User: The target is a DUF4833 domain-containing protein from Cytophagales.

Target sequence: MKRTIYFILILVYTCLGSASASTGQRTIEAQPDTFPVPKNIKGMLFYVQRDPNTNTVVYELNKASDGALDEKEPIHPFWIRYPEGGVQKELNYVQRKFAYGLHTKKLSKDNYEIKFVCYDKLALNLRKGADGTYHVYTTINKKETILDRIFVRVEGGTFWVPNVLYVELKGRDAATGKAVVGRFKP

Starting nanobody: EVQLVESGGGLVQPGGSLRLSCAASGFSLSSIIGIGWVRRAPGKGEELVAYNFLYSGRTWYADSVKGRFTISADISKNTAYLQMNSLRVEDTAVYYCARLNGPPWSDRSTLYWGQGTLVTVSS

Model: All structures and binding outcomes here are computed predictions, not measurements.

User: Is the nanobody's I33Y+D107P variant worse at binding than the start?

Model: No, it's predicted to be better, and becomes the template for further swaps. In CDR1, Y33 keeps isoleucine's contact with target W160. In CDR3, P107 loses aspartate's hydrogen bonds to target N53 and N55 but nestles against them, W79 and R81, keeping the backbone hydrogen bond to R81. Binder Y55 also gains contact with target W160. Either swap could be responsible.

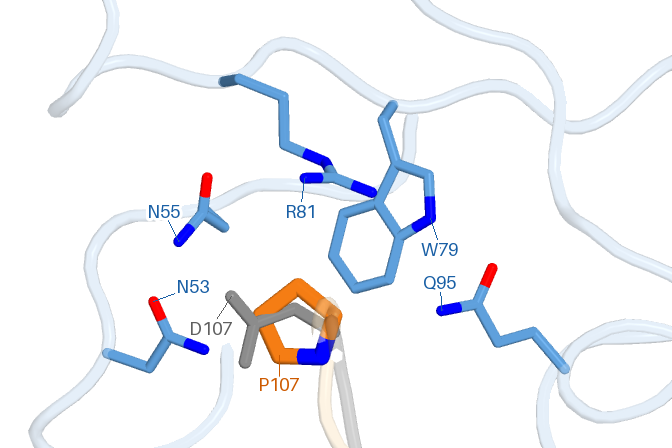
D107P, old side chain gray and new orange, with target N53, N55, W79 and R81 in blue. Here and below, any dashes link polar atoms that lie close in one sampled model; some don't hold up in repeat predictions, and the text doesn't count them.

User: Evaluate Y55N+W105M: better, worse or equivalent?

Model: A far worse binder, as modelled, with no reliable placement. In the template, CDR2's Y55 meets target W160 and V161, while CDR3's W105 lies against target R50, Y100 and P162. Removing both rings probably sacrifices too much contact surface.

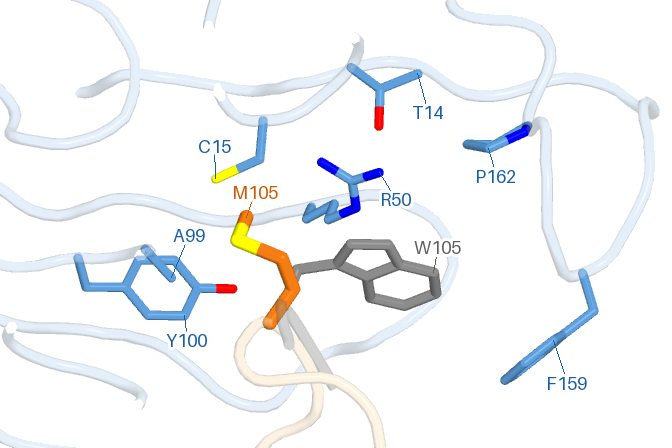
W105M beside target R50, Y100 and P162.

User: Does Y33Q+W105Y improve binding?

Model: No; predicted binding is about the same, so the template stays. Binder Q33 still meets target W160. Y105 keeps tryptophan's contacts, including the backbone hydrogen bond to target Y100, and reaches target T14, suggesting another aromatic ring can serve here.

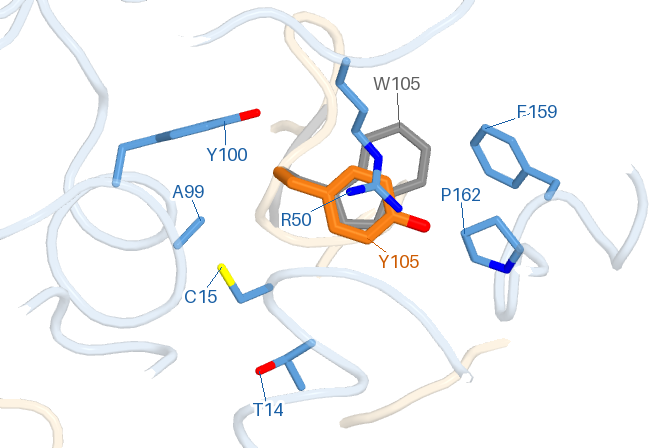
W105Y among target T14, R50, Y100 and P162.

User: Is S109L predicted to bind more strongly?

Model: No, it appears to bind more weakly, and its placement is uncertain. The template's S109, in CDR3, makes a backbone hydrogen bond to target N92; bulkier leucine may crowd that close approach.

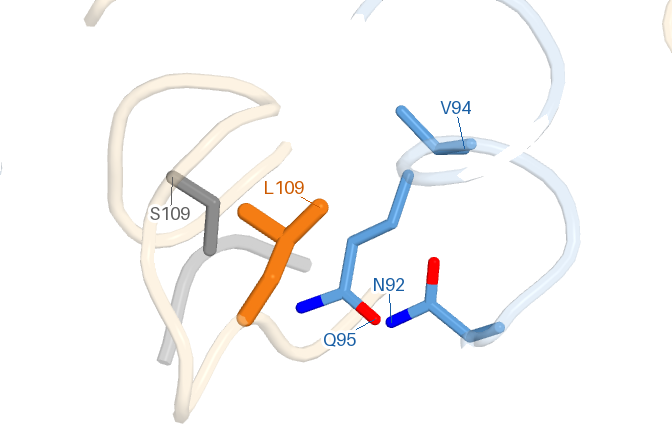
S109L near target N92, V94 and Q95.

User: Is R58E+S109R worse than the template?

Model: Yes, it's predicted to be far worse, with no dependable pose. R58E reverses a CDR2 charge that only grazes target I10, while S109R replaces the serine beside target N92 with a long, positive side chain. Crowding at 109 is again plausible, but this step cannot separate the swaps.

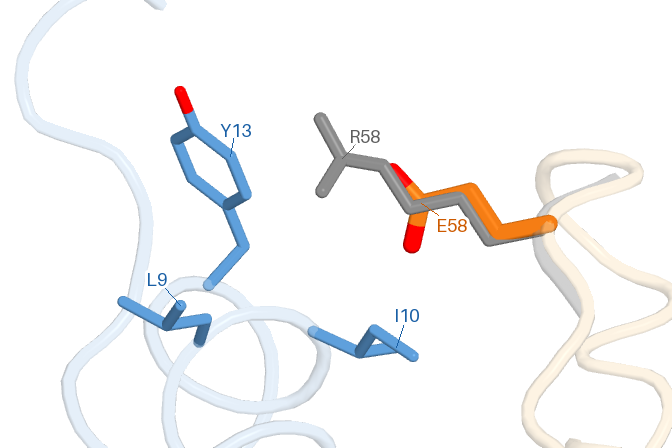
R58E, laid onto the template's pose, near target L9, I10 and Y13.

User: How does Y33T+P107Y rate: better, worse or equivalent?

Model: Equivalent in the predictions, so neither swap is kept. Binder T33 still touches target W160. Y107 preserves proline's contacts with target N53, N55, W79 and R81, backbone hydrogen bond included, so this site seems to accept quite different rings.

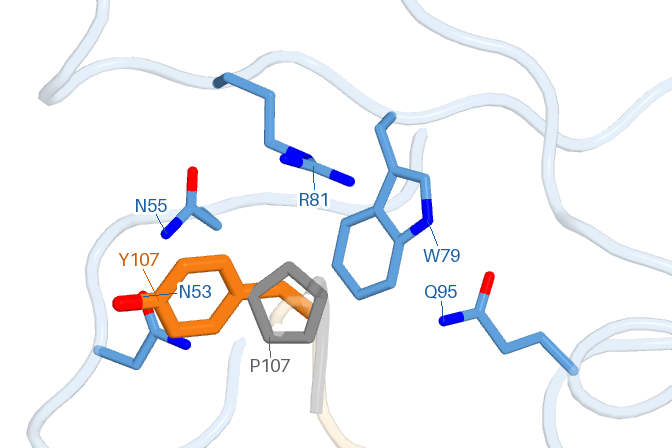
P107Y against target N53, N55, W79 and R81.

User: Is P103W+S109D an improvement?

Model: No, a predicted regression, and the binding pose is unresolved. The template's P103, in CDR3, rests against target F159 and W160. Tryptophan may be too large there, or aspartate's charge at 109 may disturb the approach to target N92.

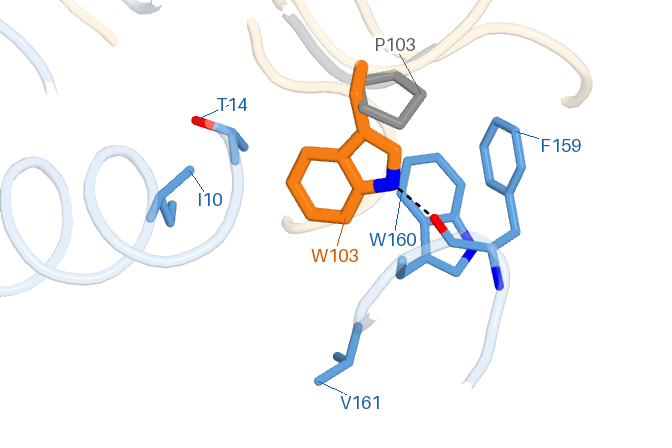
P103W beside target F159, W160 and V161.

User: Is L100T+S106D expected to bind more strongly?

Model: Yes, it's expected to, and both CDR3 swaps enter the template. The smaller, polar T100 still contacts target V94. D106 keeps serine's backbone hydrogen bond to target Q95 and adds contact with target F159. That addition may help, though neither swap is tested alone.

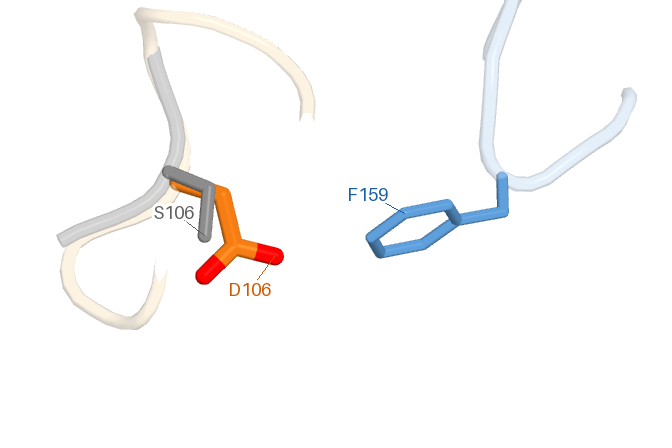
S106D next to target F159.

User: Does Y51N+W105Y bind worse than this template?

Model: Yes, far worse by prediction. In CDR2, Y51 leans on target F98, whereas N51 finds no stable partner; framework L48 also loses target K97. Y105 keeps most of tryptophan's contacts, trades target C15 for Y13 and hydrogen-bonds to the backbone of target F159. Since W105Y is tolerated alongside Y33Q, losing the ring at 51 is the likelier cause.

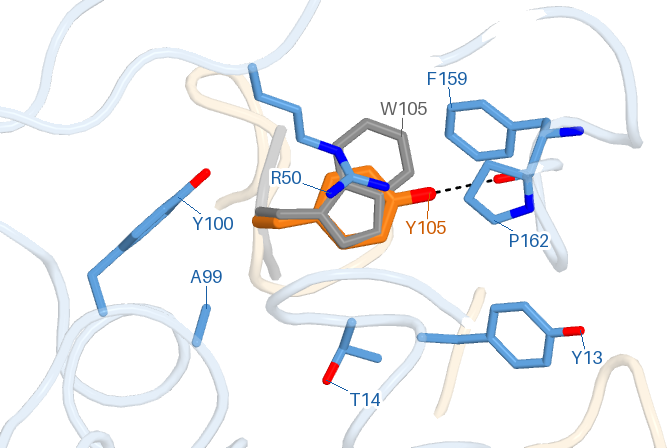
W105Y with target Y13, T14, R50, Y100 and F159.

User: Evaluate L111S: better, worse or equivalent?

Model: A far worse predicted binder, lacking a trustworthy pose. CDR3's L111 sits against Y93 and V94 on a target helix, a hydrophobic patch that small, polar serine probably cannot cover.

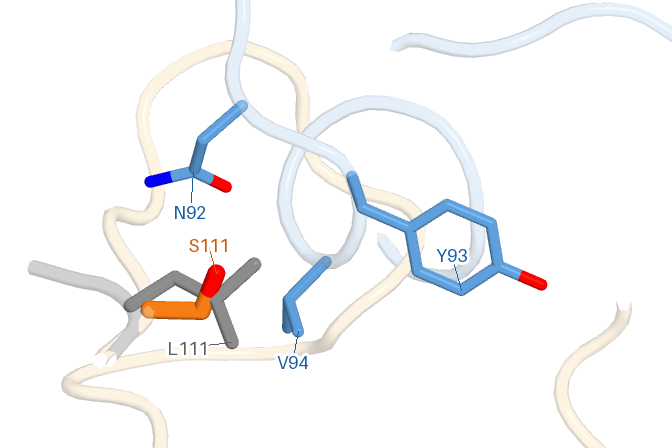
L111S, laid onto the template's pose, beside target N92, Y93 and V94.

User: Does D106H improve binding?

Model: No, the prediction is a regression. Binder H106 retains both the backbone hydrogen bond to target Q95 and the contact with target F159, so the contacts don't explain the decline.

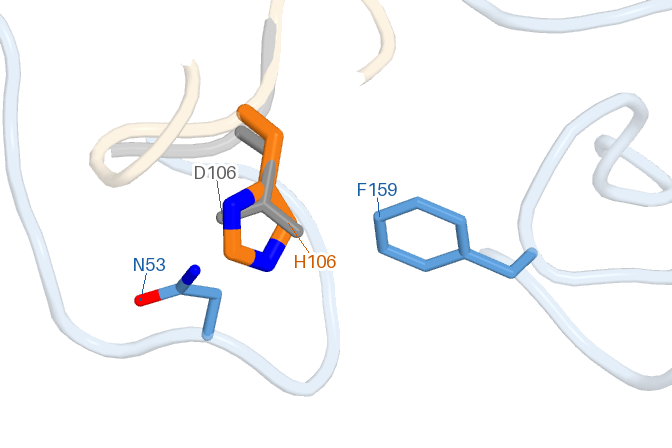
D106H near target N53 and F159.

User: Is G102K predicted to bind more strongly?

Model: Yes, it appears stronger, and joins the template. In CDR3, glycine skims target F159 and W160; lysine only brushes W160. Binder P104 gains contact and a backbone hydrogen bond with target Q95 but leaves F98, while binder T100 and W105 lose target V94 and C15, respectively. The benefit may come from the loop settling differently without flexible glycine.

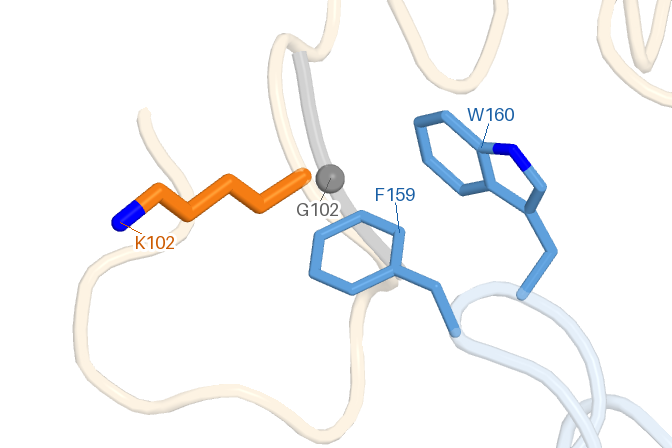
G102K beside target F159 and W160.

User: Is Y51I+P103V worse than the new template?

Model: Yes, far worse as computed. Binder I51 still touches target F98, but V103 loses target F159, keeping W160. Neighboring P104 loses target A99 and Q95, including the hydrogen bond, although it regains target F98 and binder S109 gains a hydrogen bond to Q95. Proline may hold the loop in shape, but losing the ring at 51 could also matter.

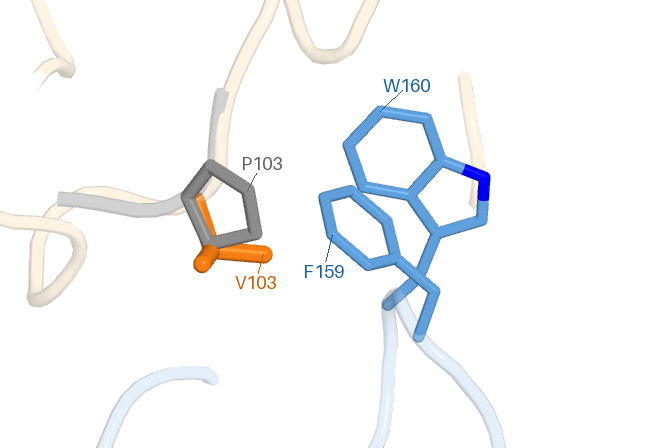
P103V against target F159 and W160.

User: Is P107T better, worse or equivalent?

Model: Far worse in predicted binding. Threonine keeps target N55 and W79 but loses N53 and R81, and binder R58 loses target Y6. Aspartate, proline and tyrosine at 107 all make the backbone hydrogen bond to target R81, so its absence here is a plausible cause.

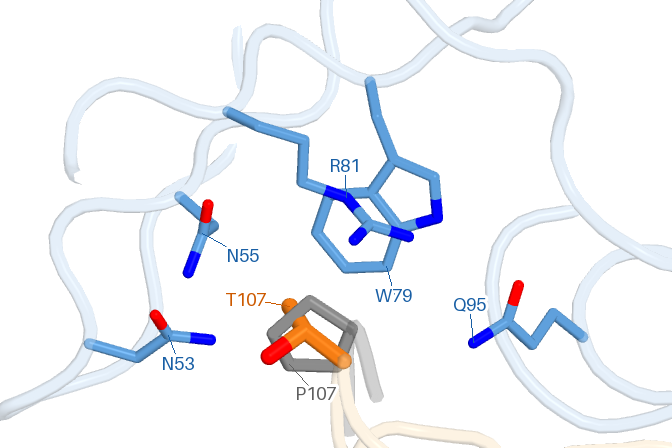
P107T with target N53, N55, W79 and R81.

User: Does S56I+W105Y represent an improvement?

Model: No, a large predicted regression. In CDR2, S56 grazes target I10, whereas I56 lies against target Y13. Y105 preserves tryptophan's contacts, and binder T100 regains target V94. These contacts don't account for the drop, though the earlier tolerance of tyrosine casts some suspicion on S56I.

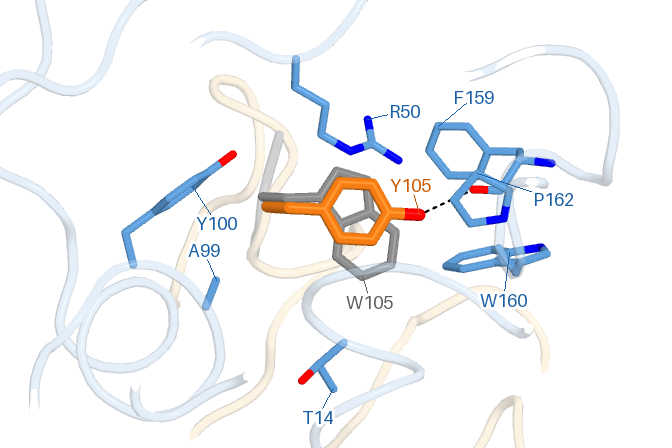
W105Y beside target T14, R50, Y100 and P162.

User: Is I32F+W105Q predicted to bind more strongly?

Model: No, it appears far weaker. In CDR1, F32 only skims target W160, as isoleucine does. Q105 keeps target R50 and Y100 but loses T14 and P162. Binder P107 no longer presses against target R81, although binder T100 regains target V94. Glutamine probably fills the site less well than an aromatic ring, but I32F may contribute.

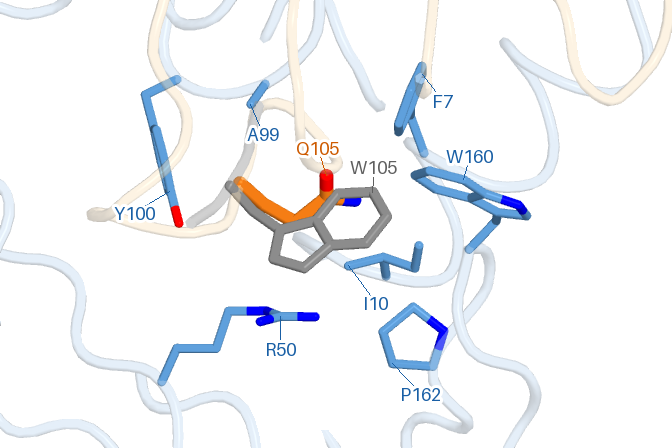
W105Q near target R50, Y100 and P162.

User: Which design is best overall?

Model: The template carrying I33Y+L100T+G102K+S106D+D107P. It is predicted to bind far better than the start, with moderate confidence in the modelled interface.

Its sequence: EVQLVESGGGLVQPGGSLRLSCAASGFSLSSIYGIGWVRRAPGKGEELVAYNFLYSGRTWYADSVKGRFTISADISKNTAYLQMNSLRVEDTAVYYCARTNKPPWDPRSTLYWGQGTLVTVSS

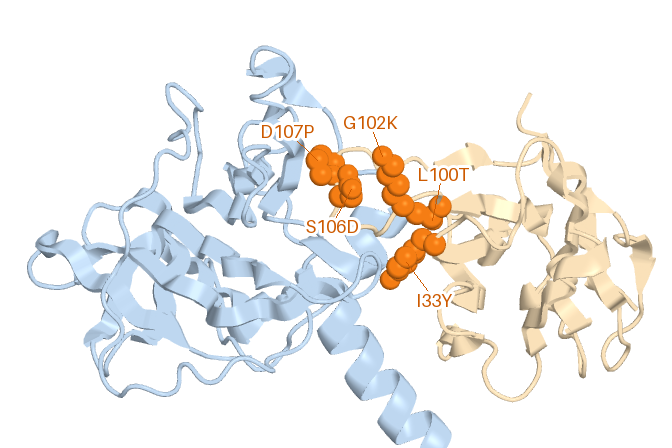
The whole final complex, target pale blue and binder pale orange, with side chains that differ from the start as orange spheres.

User: What does this target want from a binder?

Model: The predictions favor a CDR3 that combines ring and hydrophobic contacts with backbone hydrogen bonds to target R81, N92, Q95 and Y100. That means proline at 103 against target F159 and W160, an aromatic at 105 among target R50, Y100 and P162, proline or tyrosine at 107 by target R81, and leucine at 111 over target V94. Within the loop, they also prefer lysine to glycine at 102, aspartate to histidine at 106, and small serine at 109. Outside it, they favor keeping Y51 against target F98, while binder position 33 seems permissive.

The clearest swaps to avoid are P107T and L111S, followed by S109L and D106H. Non-aromatic residues at 105, charges at 109 and replacements of binder Y51 or P103 also look unfavorable, though that evidence comes only from paired swaps.